# Reading a nanobody's interface with a phage glutaredoxin

The surface this nanobody covers combines strands bearing hydrophobic side chains, an acidic loop and one side of a helix. It belongs to a glutaredoxin from Caudoviricetes, the tailed phages. Nothing here is measured: the structures are computed, and so is the effect of every mutation.

Target sequence: MKDEFLIYSKVGCGYCDKLAALMSQHNIPHTKLTLGEDYTIDDFVEKFGRTTFPRVLFNEELVGGMRETAQYLVKHGYVTK

Starting nanobody: EVQLVESGGGLVQAGGSLGLSCSASGLTVSDAINGWYRQAPGKQREFVARILPSGKTDYADTVKGRFTISRDNAKNTVYLQMNSLKPEDTAVYYCSSLKLFGARYWGQGTLVTVSS

Predicted starting complex, target first:
Amino acid sequence: MKDEFLIYSKVGCGYCDKLAALMSQHNIPHTKLTLGEDYTIDDFVEKFGRTTFPRVLFNEELVGGMRETAQYLVKHGYVTK
Amino acid sequence: EVQLVESGGGLVQAGGSLGLSCSASGLTVSDAINGWYRQAPGKQREFVARILPSGKTDYADTVKGRFTISRDNAKNTVYLQMNSLKPEDTAVYYCSSLKLFGARYWGQGTLVTVSS
């Protein structure tokens, strides 16, 4: 019962919003976290390094950004191409 | 070591109210996603409520308007206020804390029984 995606996002992140909407559309459990509201930039950099948004975790494992997560969802049968 | 200890479960009549508490140690509740889940006999565990570090809340449709999740950061404690209870709310209630950038932890559960 730990099968939930965590989306580390920020205000104004188009890819973050698109990914969350895709997951909602397909009833994929997820939580979107917002920089400055739920976590700090220092925490983000400590975990992920200097990189782009979104960063996505699933069951404590890094999936990646938007592209890697979309590929993951297709590969594991959450979404069809 | 992370520990989550639920309390406040018990027997209550339909229409009544009950408050649950989840006392946390080994993590800071304001830095985690805290939630409540429940499991009725013979059923899968289901989401009830969660509160984000920002304070934003989310609820299962079956409890919206009746249940309220909150937290007290000074006491490092998460609460679930349950009002207008129904027999179908009978379940073992589990608190959960998901550390951002880390693992999810569970409490032992507390039984809530709602009699008609």
């Amino acid at each position: 019962m730990k099968d939930e995606f965590l989306i580390y996002s920020k205000v104004g992140c188009g890819y973050c919003d698109k990914l969350a909407a895709l997951m909602s559309q397909h009833n994929i459990p997820h939580t979107k976290l917002t920089l400055g509201e739920d976590y700090t930039i220092d925490d983000f950099v400590e975990k992920f390094g200097r990189t782009t948004f979104p960063r996505v975790l699933f069951n404590e494992e890094l999936v990646g950004g938007m592209r890697e997560t979309a590929q993951y969802l297709v590969k594991h049968g959450y979404v069809t191409k | 070591e992370v520990q989550l200890v639920e309390s406040g479960g018990g027997l209550v009549q339909a229409g009544g109210s009950l408050g649950l508490s989840c006392s946390a140690s080994g993590l800071t509740v304001s830095d985690a996603i805290n939630g409540w889940y429940r499991q009725a006999p013979g059923k899968q565990r289901e989401f009830v409520a969660r509160i984000l570090p920002s304070g934003k809340t989310d609820y299962a449709d079956t409890v919206k308007g009746r249940f309220t999740i909150s937290r007290d950061n000074a006491k490092n404690t998460v609460y679930l206020q349950m009002n207008s209870l129904k027999p179908e709310d009978t379940a073992v209630y589990y608190c959960s804390s998901l550390k951002l950038f880390g693992a999810r932890y569970w409490g032992q559960g507390t039984l809530v029984t709602v009699s008609s």

Residues are numbered sequentially along each chain, without an antibody numbering scheme. Each step mutates the binder in one of its recognition loops (CDRs) and compares the result with the running best.

## 1. Ser30 to Gly

What happens when Ser30 in CDR1 becomes Gly? Predicted binding is unchanged, so the starting design stays. Neither residue makes a lasting contact with the target, and the binder's Ile33 loses its contact with target Thr31 at no apparent cost.

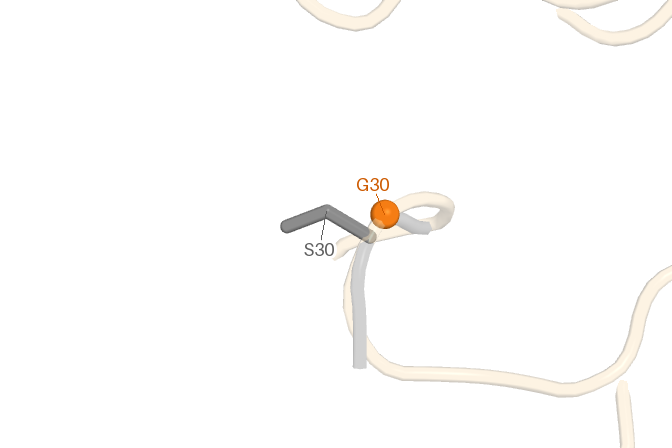
Ser30 to Gly, with no target residue near enough to draw; close-ups show the old side chain gray, the new orange and target residues blue. Here and below, any dashes link polar atoms that lie close in one sampled model; the discussion ignores those that don't recur across predictions.

## 2. Leu52 to Ser

How does a small polar side chain fare at CDR2 position 52? Ser is predicted to be advantageous and joins the running best. Leu rests against target Thr31 and Leu33, whereas Ser hydrogen-bonds to Asp38.

The pose shifts: the binder's Arg50 loses its salt bridge with target Glu4, while its Ile33 gains contact with Asp38, and Ser54 and Lys56 make new contacts with Glu37. The benefit probably comes from this reseating against the acidic loop.

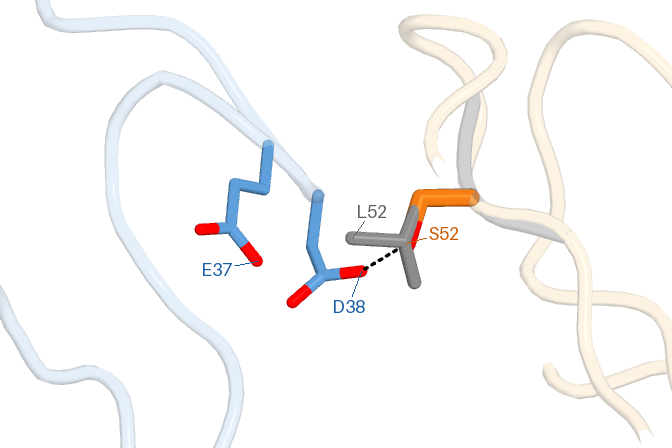
Leu52 to Ser near target Glu37 and Asp38, with the old binder laid onto the new pose.

## 3. Phe101 to Asp

Can Asp replace Phe101 in CDR3? The mutation is predicted to be severely damaging, and no reliable pose emerges. Phe nestles among target Tyr8, Asp43, Lys47, Phe48 and Leu57, with its backbone hydrogen-bonded to Tyr8. A short, charged side chain is likely a poor filler for this largely hydrophobic pocket.

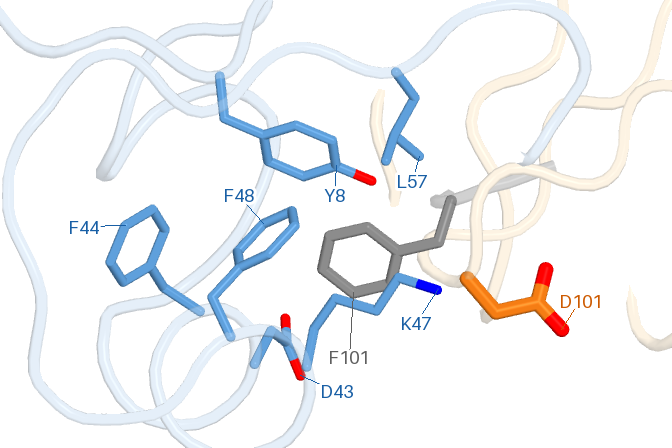
Phe101 to Asp among target Tyr8, Asp43, Phe44, Lys47, Phe48 and Leu57.

## 4. Arg104 to Tyr

What does Tyr do in place of CDR3's Arg104? It is expected to hurt. Tyr retains a hydrogen bond to target Thr31 but only leans against Glu4, where Arg forms a salt bridge. The missing charge pair may explain the loss, though the binder's Ser52 and Ser54 also give up contacts with the acidic loop.

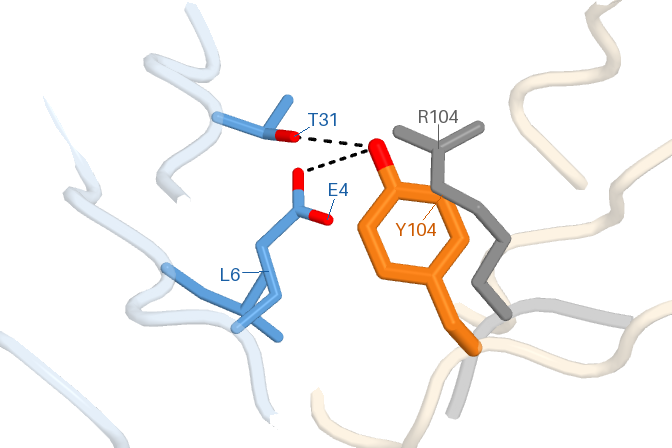
Arg104 to Tyr beside target Glu4, Leu6 and Thr31.

## 5. Leu98 to Tyr

How does the design respond when Leu98 in CDR3 grows to Tyr? Predicted binding is sharply reduced. Leu makes a hydrophobic contact with Leu6 on a target strand, while the Tyr variant cannot be placed with confidence. The larger, polar-tipped ring may not fit there.

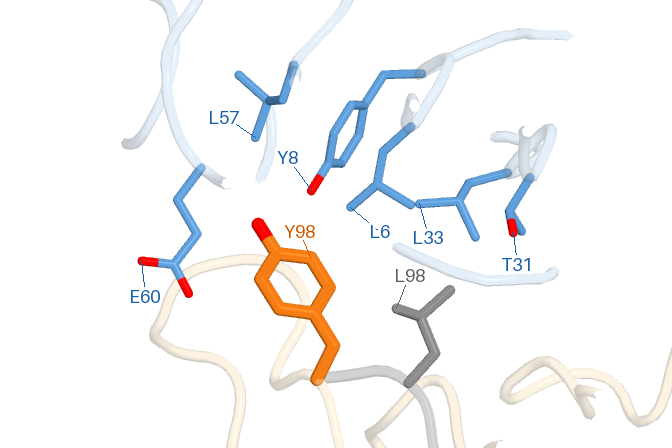
Leu98 to Tyr near target Leu6, Tyr8, Thr31, Leu33, Leu57 and Glu60.

## 6. Asp58 to Asn

Does changing CDR2's Asp58 to Asn matter? Predicted binding is improved, and Asn58 is carried forward. Asp has no persistent target contact and Asn only grazes Glu37, so contacts explain little. Removing a negative charge near the target's acidic loop plausibly relieves repulsion.

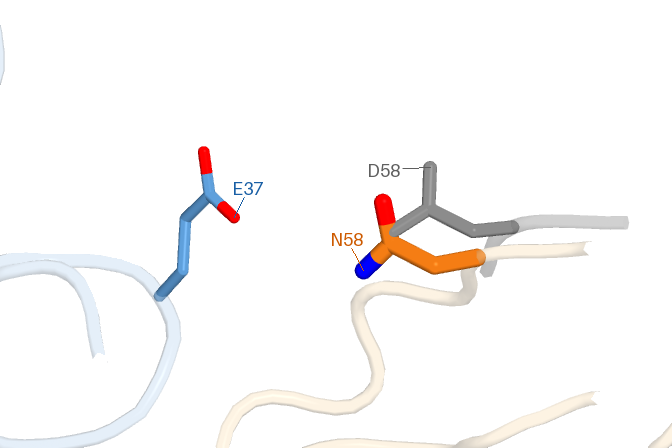
Asp58 to Asn near target Glu37.

## 7. Ser54 to Tyr

What follows from putting Tyr at CDR2 position 54? It is predicted to be tolerated, without displacing the running best. Ser hydrogen-bonds to the backbone of target Glu37; Tyr instead lies along Asp38, Tyr39 and Thr40 and hydrogen-bonds to Asp43. Meanwhile, the binder loses Ile33's contact and Ser52's hydrogen bond with Asp38, so gains and losses may cancel.

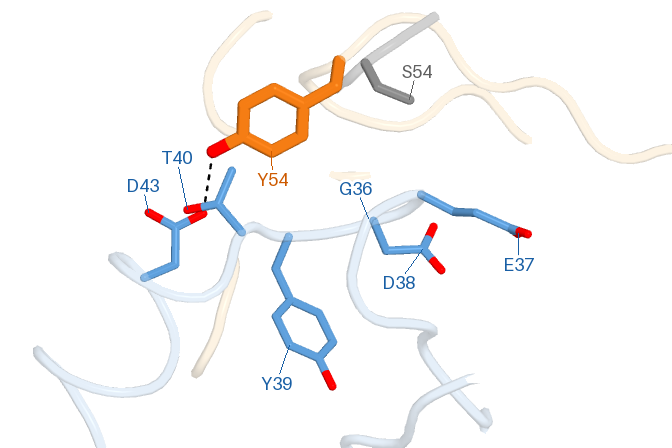
Ser54 to Tyr beside target Gly36, Glu37, Asp38, Tyr39, Thr40 and Asp43.

## 8. Arg104 to Asn

Could Asn serve at position 104? This mutation is predicted to be damaging. A hydrogen bond to target Glu4 replaces Arg's salt bridge and its bond to Thr31. Elsewhere, CDR2 exchanges hydrogen bonds along the acidic loop, and the binder's Arg45 comes near the like-charged target Lys2. Both neutral replacements fall short, suggesting that Glu4 prefers a positive partner.

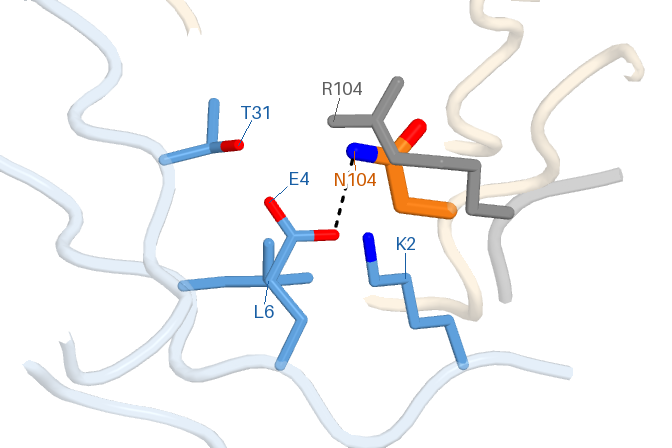
Arg104 to Asn near target Lys2, Glu4, Leu6 and Thr31.

## 9. Asn58 to Ser

What if Asn58 becomes Ser? Predicted binding is essentially unchanged, and Asn stays. Ser gives up the faint contact with target Glu37, which supports the idea that shedding Asp's charge is what counts here.

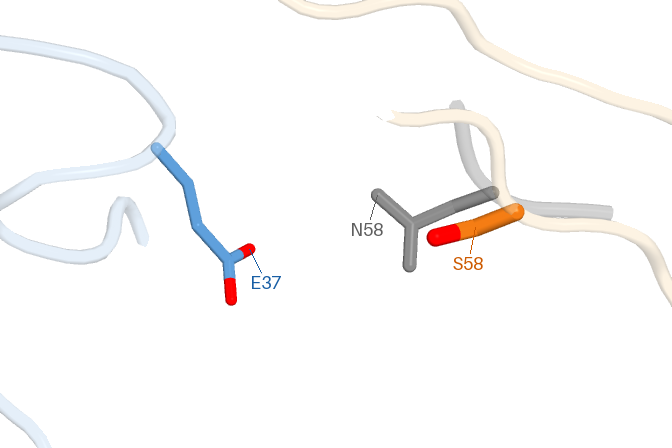
Asn58 to Ser near target Glu37.

## 10. Pro53 to Tyr

How does Tyr compare with Pro53 in CDR2? It is expected to hurt. Pro touches target Asp38, and Tyr extends that contact to Tyr39 and Thr40, so contacts alone do not explain the decline. Proline's rigid ring may help hold the loop's shape.

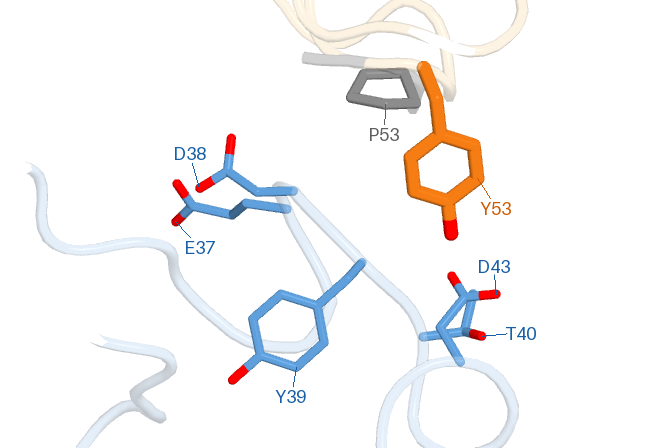
Pro53 to Tyr beside target Glu37, Asp38, Tyr39, Thr40 and Asp43.

## 11. Ser52 to Asn

Is Asn interchangeable with Ser52? Predicted binding is reduced. Asn still touches target Asp38, but its hydrogen bond goes to the Glu37 backbone, and the binder's Ser54 loses its own bond there. The smaller hydroxyl seems to suit this network better.

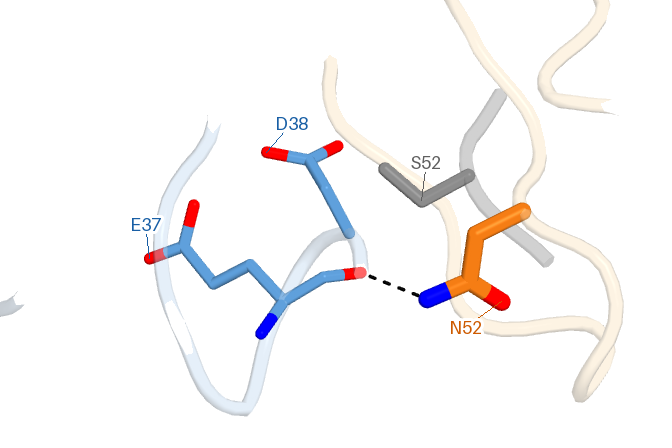
Ser52 to Asn beside target Glu37 and Asp38.

## 12. Phe101 to Gln

What does Gln offer in place of Phe101? It is predicted to be very damaging, leaving the binder's placement uncertain. Gln is longer than Asp and uncharged, but its flexible amide probably cannot match the ring's contacts with target Tyr8, Phe48 and Leu57.

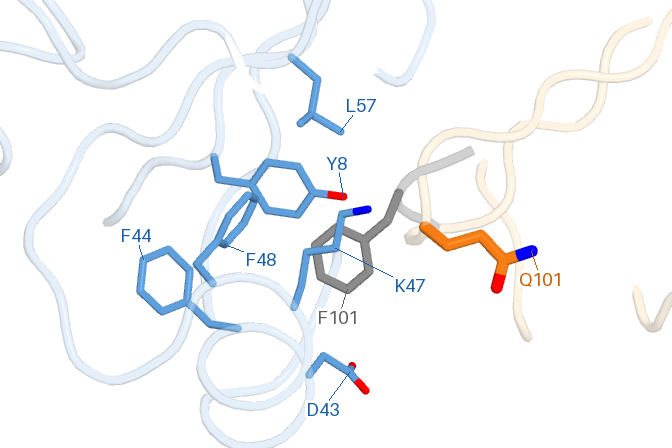
Phe101 to Gln among target Tyr8, Asp43, Phe44, Lys47, Phe48 and Leu57.

## 13. Leu100 to Gly

What comes of trimming CDR3's Leu100 to Gly? This is expected to hurt greatly, and the modelled complex becomes unreliable. Leu lies against target Tyr39 and Asp43. Gly removes that side chain and may also loosen the backbone that positions Phe101.

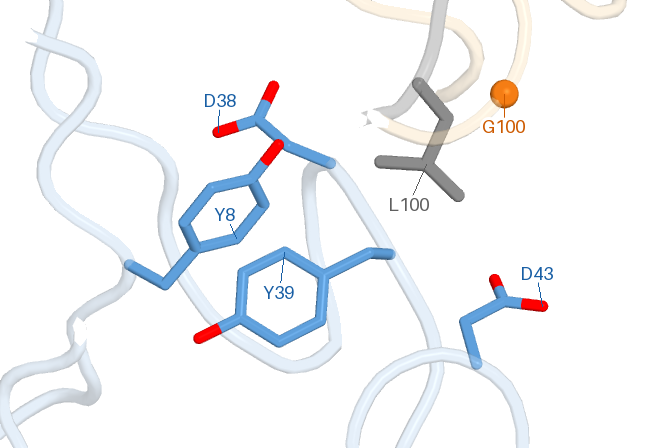
Leu100 to Gly near target Tyr8, Asp38, Tyr39 and Asp43.

## 14. Phe101 to Leu

Can another hydrophobic residue, Leu, stand in for Phe101? Predicted binding is heavily reduced, with no trustworthy arrangement of the chains. Hydrophobicity alone appears insufficient: the target pocket around Tyr8 and Phe48 seems to need the ring's size or flat shape.

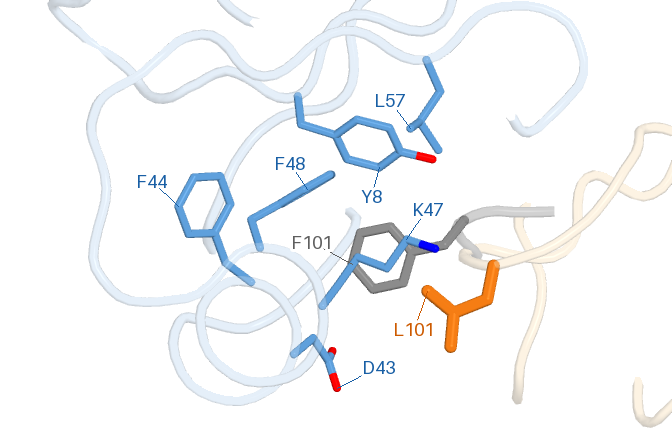
Phe101 to Leu, laid onto the earlier design's pose, among target Tyr8, Asp43, Phe44, Lys47, Phe48 and Leu57.

## 15. Phe101 to Asn

How does Asn fare at position 101? It is predicted to be severely damaging, and the pose is again unresolved. Asn resembles Asp without the charge, so charge alone is unlikely to explain step 3. All four replacements lack the aromatic ring.

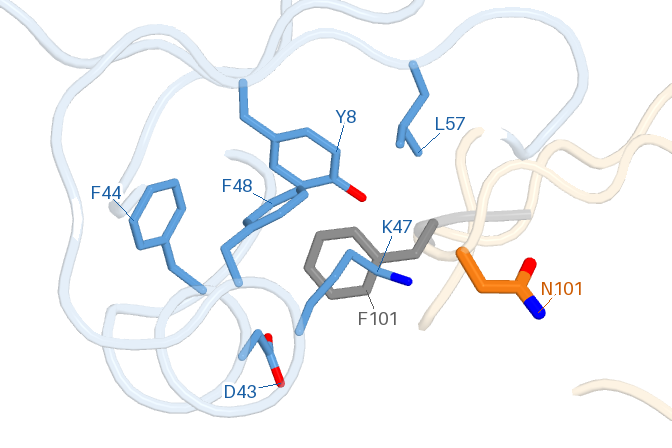
Phe101 to Asn among target Tyr8, Asp43, Phe44, Lys47, Phe48 and Leu57.

## 16. Ser52 to Leu

What happens if Leu returns to position 52, now alongside Asn58? Predicted binding is greatly reduced. Leu trades Ser's hydrogen bond with target Asp38 for its former contacts with Thr31 and Leu33. The pose shifts, restoring the salt bridge from binder Arg50 to Glu4 and Ser54's bonds to Asp38, but losing contacts with Glu37. This mirrors step 2 and suggests that position 52 steers how the binder sits.

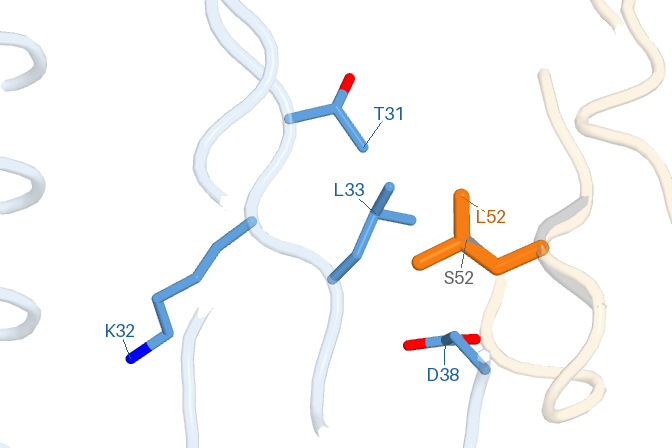
Ser52 to Leu near target Thr31, Lys32, Leu33 and Asp38, with the old binder laid onto the new pose.

## 17. Arg50 to Tyr

What is the effect of exchanging CDR2's Arg50 for Tyr? It is expected to hurt badly, and no dependable pose is found. In the running best, Arg forms a salt bridge with target Asp38. Tyr cannot supply that charge, and its ring may also crowd the site.

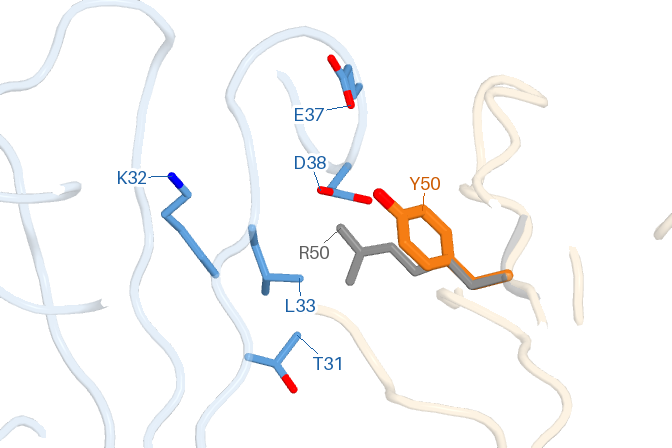
Arg50 to Tyr, laid onto the earlier design's pose, near target Thr31, Lys32, Leu33, Glu37 and Asp38.

## 18. Ala103 to Pro

How does Pro behave in place of Ala103 in CDR3? It is predicted to be advantageous and is kept. Ala only brushes target Glu60, whereas Pro settles against it. The binder's backbone hydrogen bond to target Tyr8 also passes from Phe101 to Leu100, so Pro may both add contact and favor a useful loop shape.

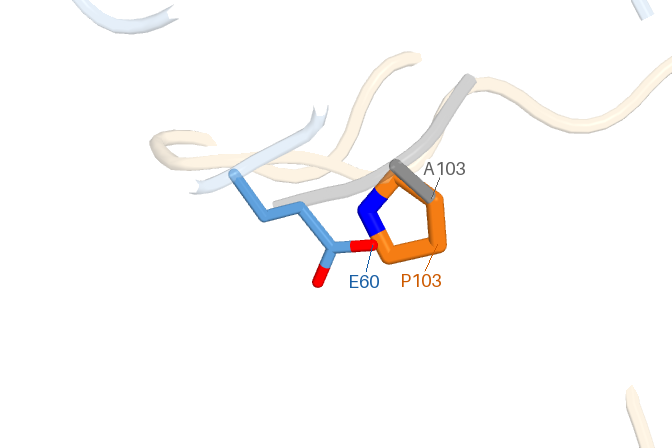
Ala103 to Pro beside target Glu60.

## What the predictions favor

The best design overall combines Leu52 to Ser, Asp58 to Asn and Ala103 to Pro. Its predicted binding is greatly improved over the start, and its interface is modelled with confidence.

Final nanobody: EVQLVESGGGLVQAGGSLGLSCSASGLTVSDAINGWYRQAPGKQREFVARISPSGKTNYADTVKGRFTISRDNAKNTVYLQMNSLKPEDTAVYYCSSLKLFGPRYWGQGTLVTVSS

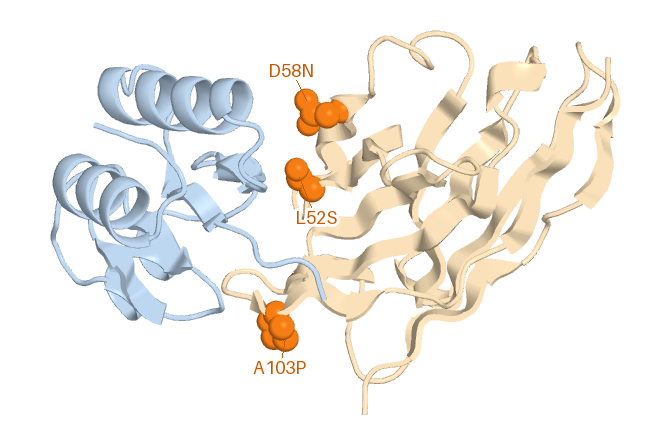
The whole final complex, with the target pale blue, the binder pale orange and side chains that differ from the start as orange spheres.

In CDR3, the predictions favor aromatic Phe101 in the pocket lined by target Tyr8, Phe48 and Leu57. Beside it belong Leu98 against target Leu6, Leu100 against Tyr39, Pro103 against Glu60 and a positive Arg104 opposite Glu4.

In CDR2, they favor charged and small polar partners for the acidic loop: Arg50 and Ser52 engage target Asp38, supported by Pro53, while an uncharged residue suits position 58. Binder position 54 accepts Ser or Tyr, and position 30 accepts Ser or Gly.

They argue against losing the ring at 101 or the side chain at 100, enlarging 52, placing Tyr at 53 or 98, neutralizing either Arg50 or Arg104, and leaving a negative charge at 58 near the target's Glu37.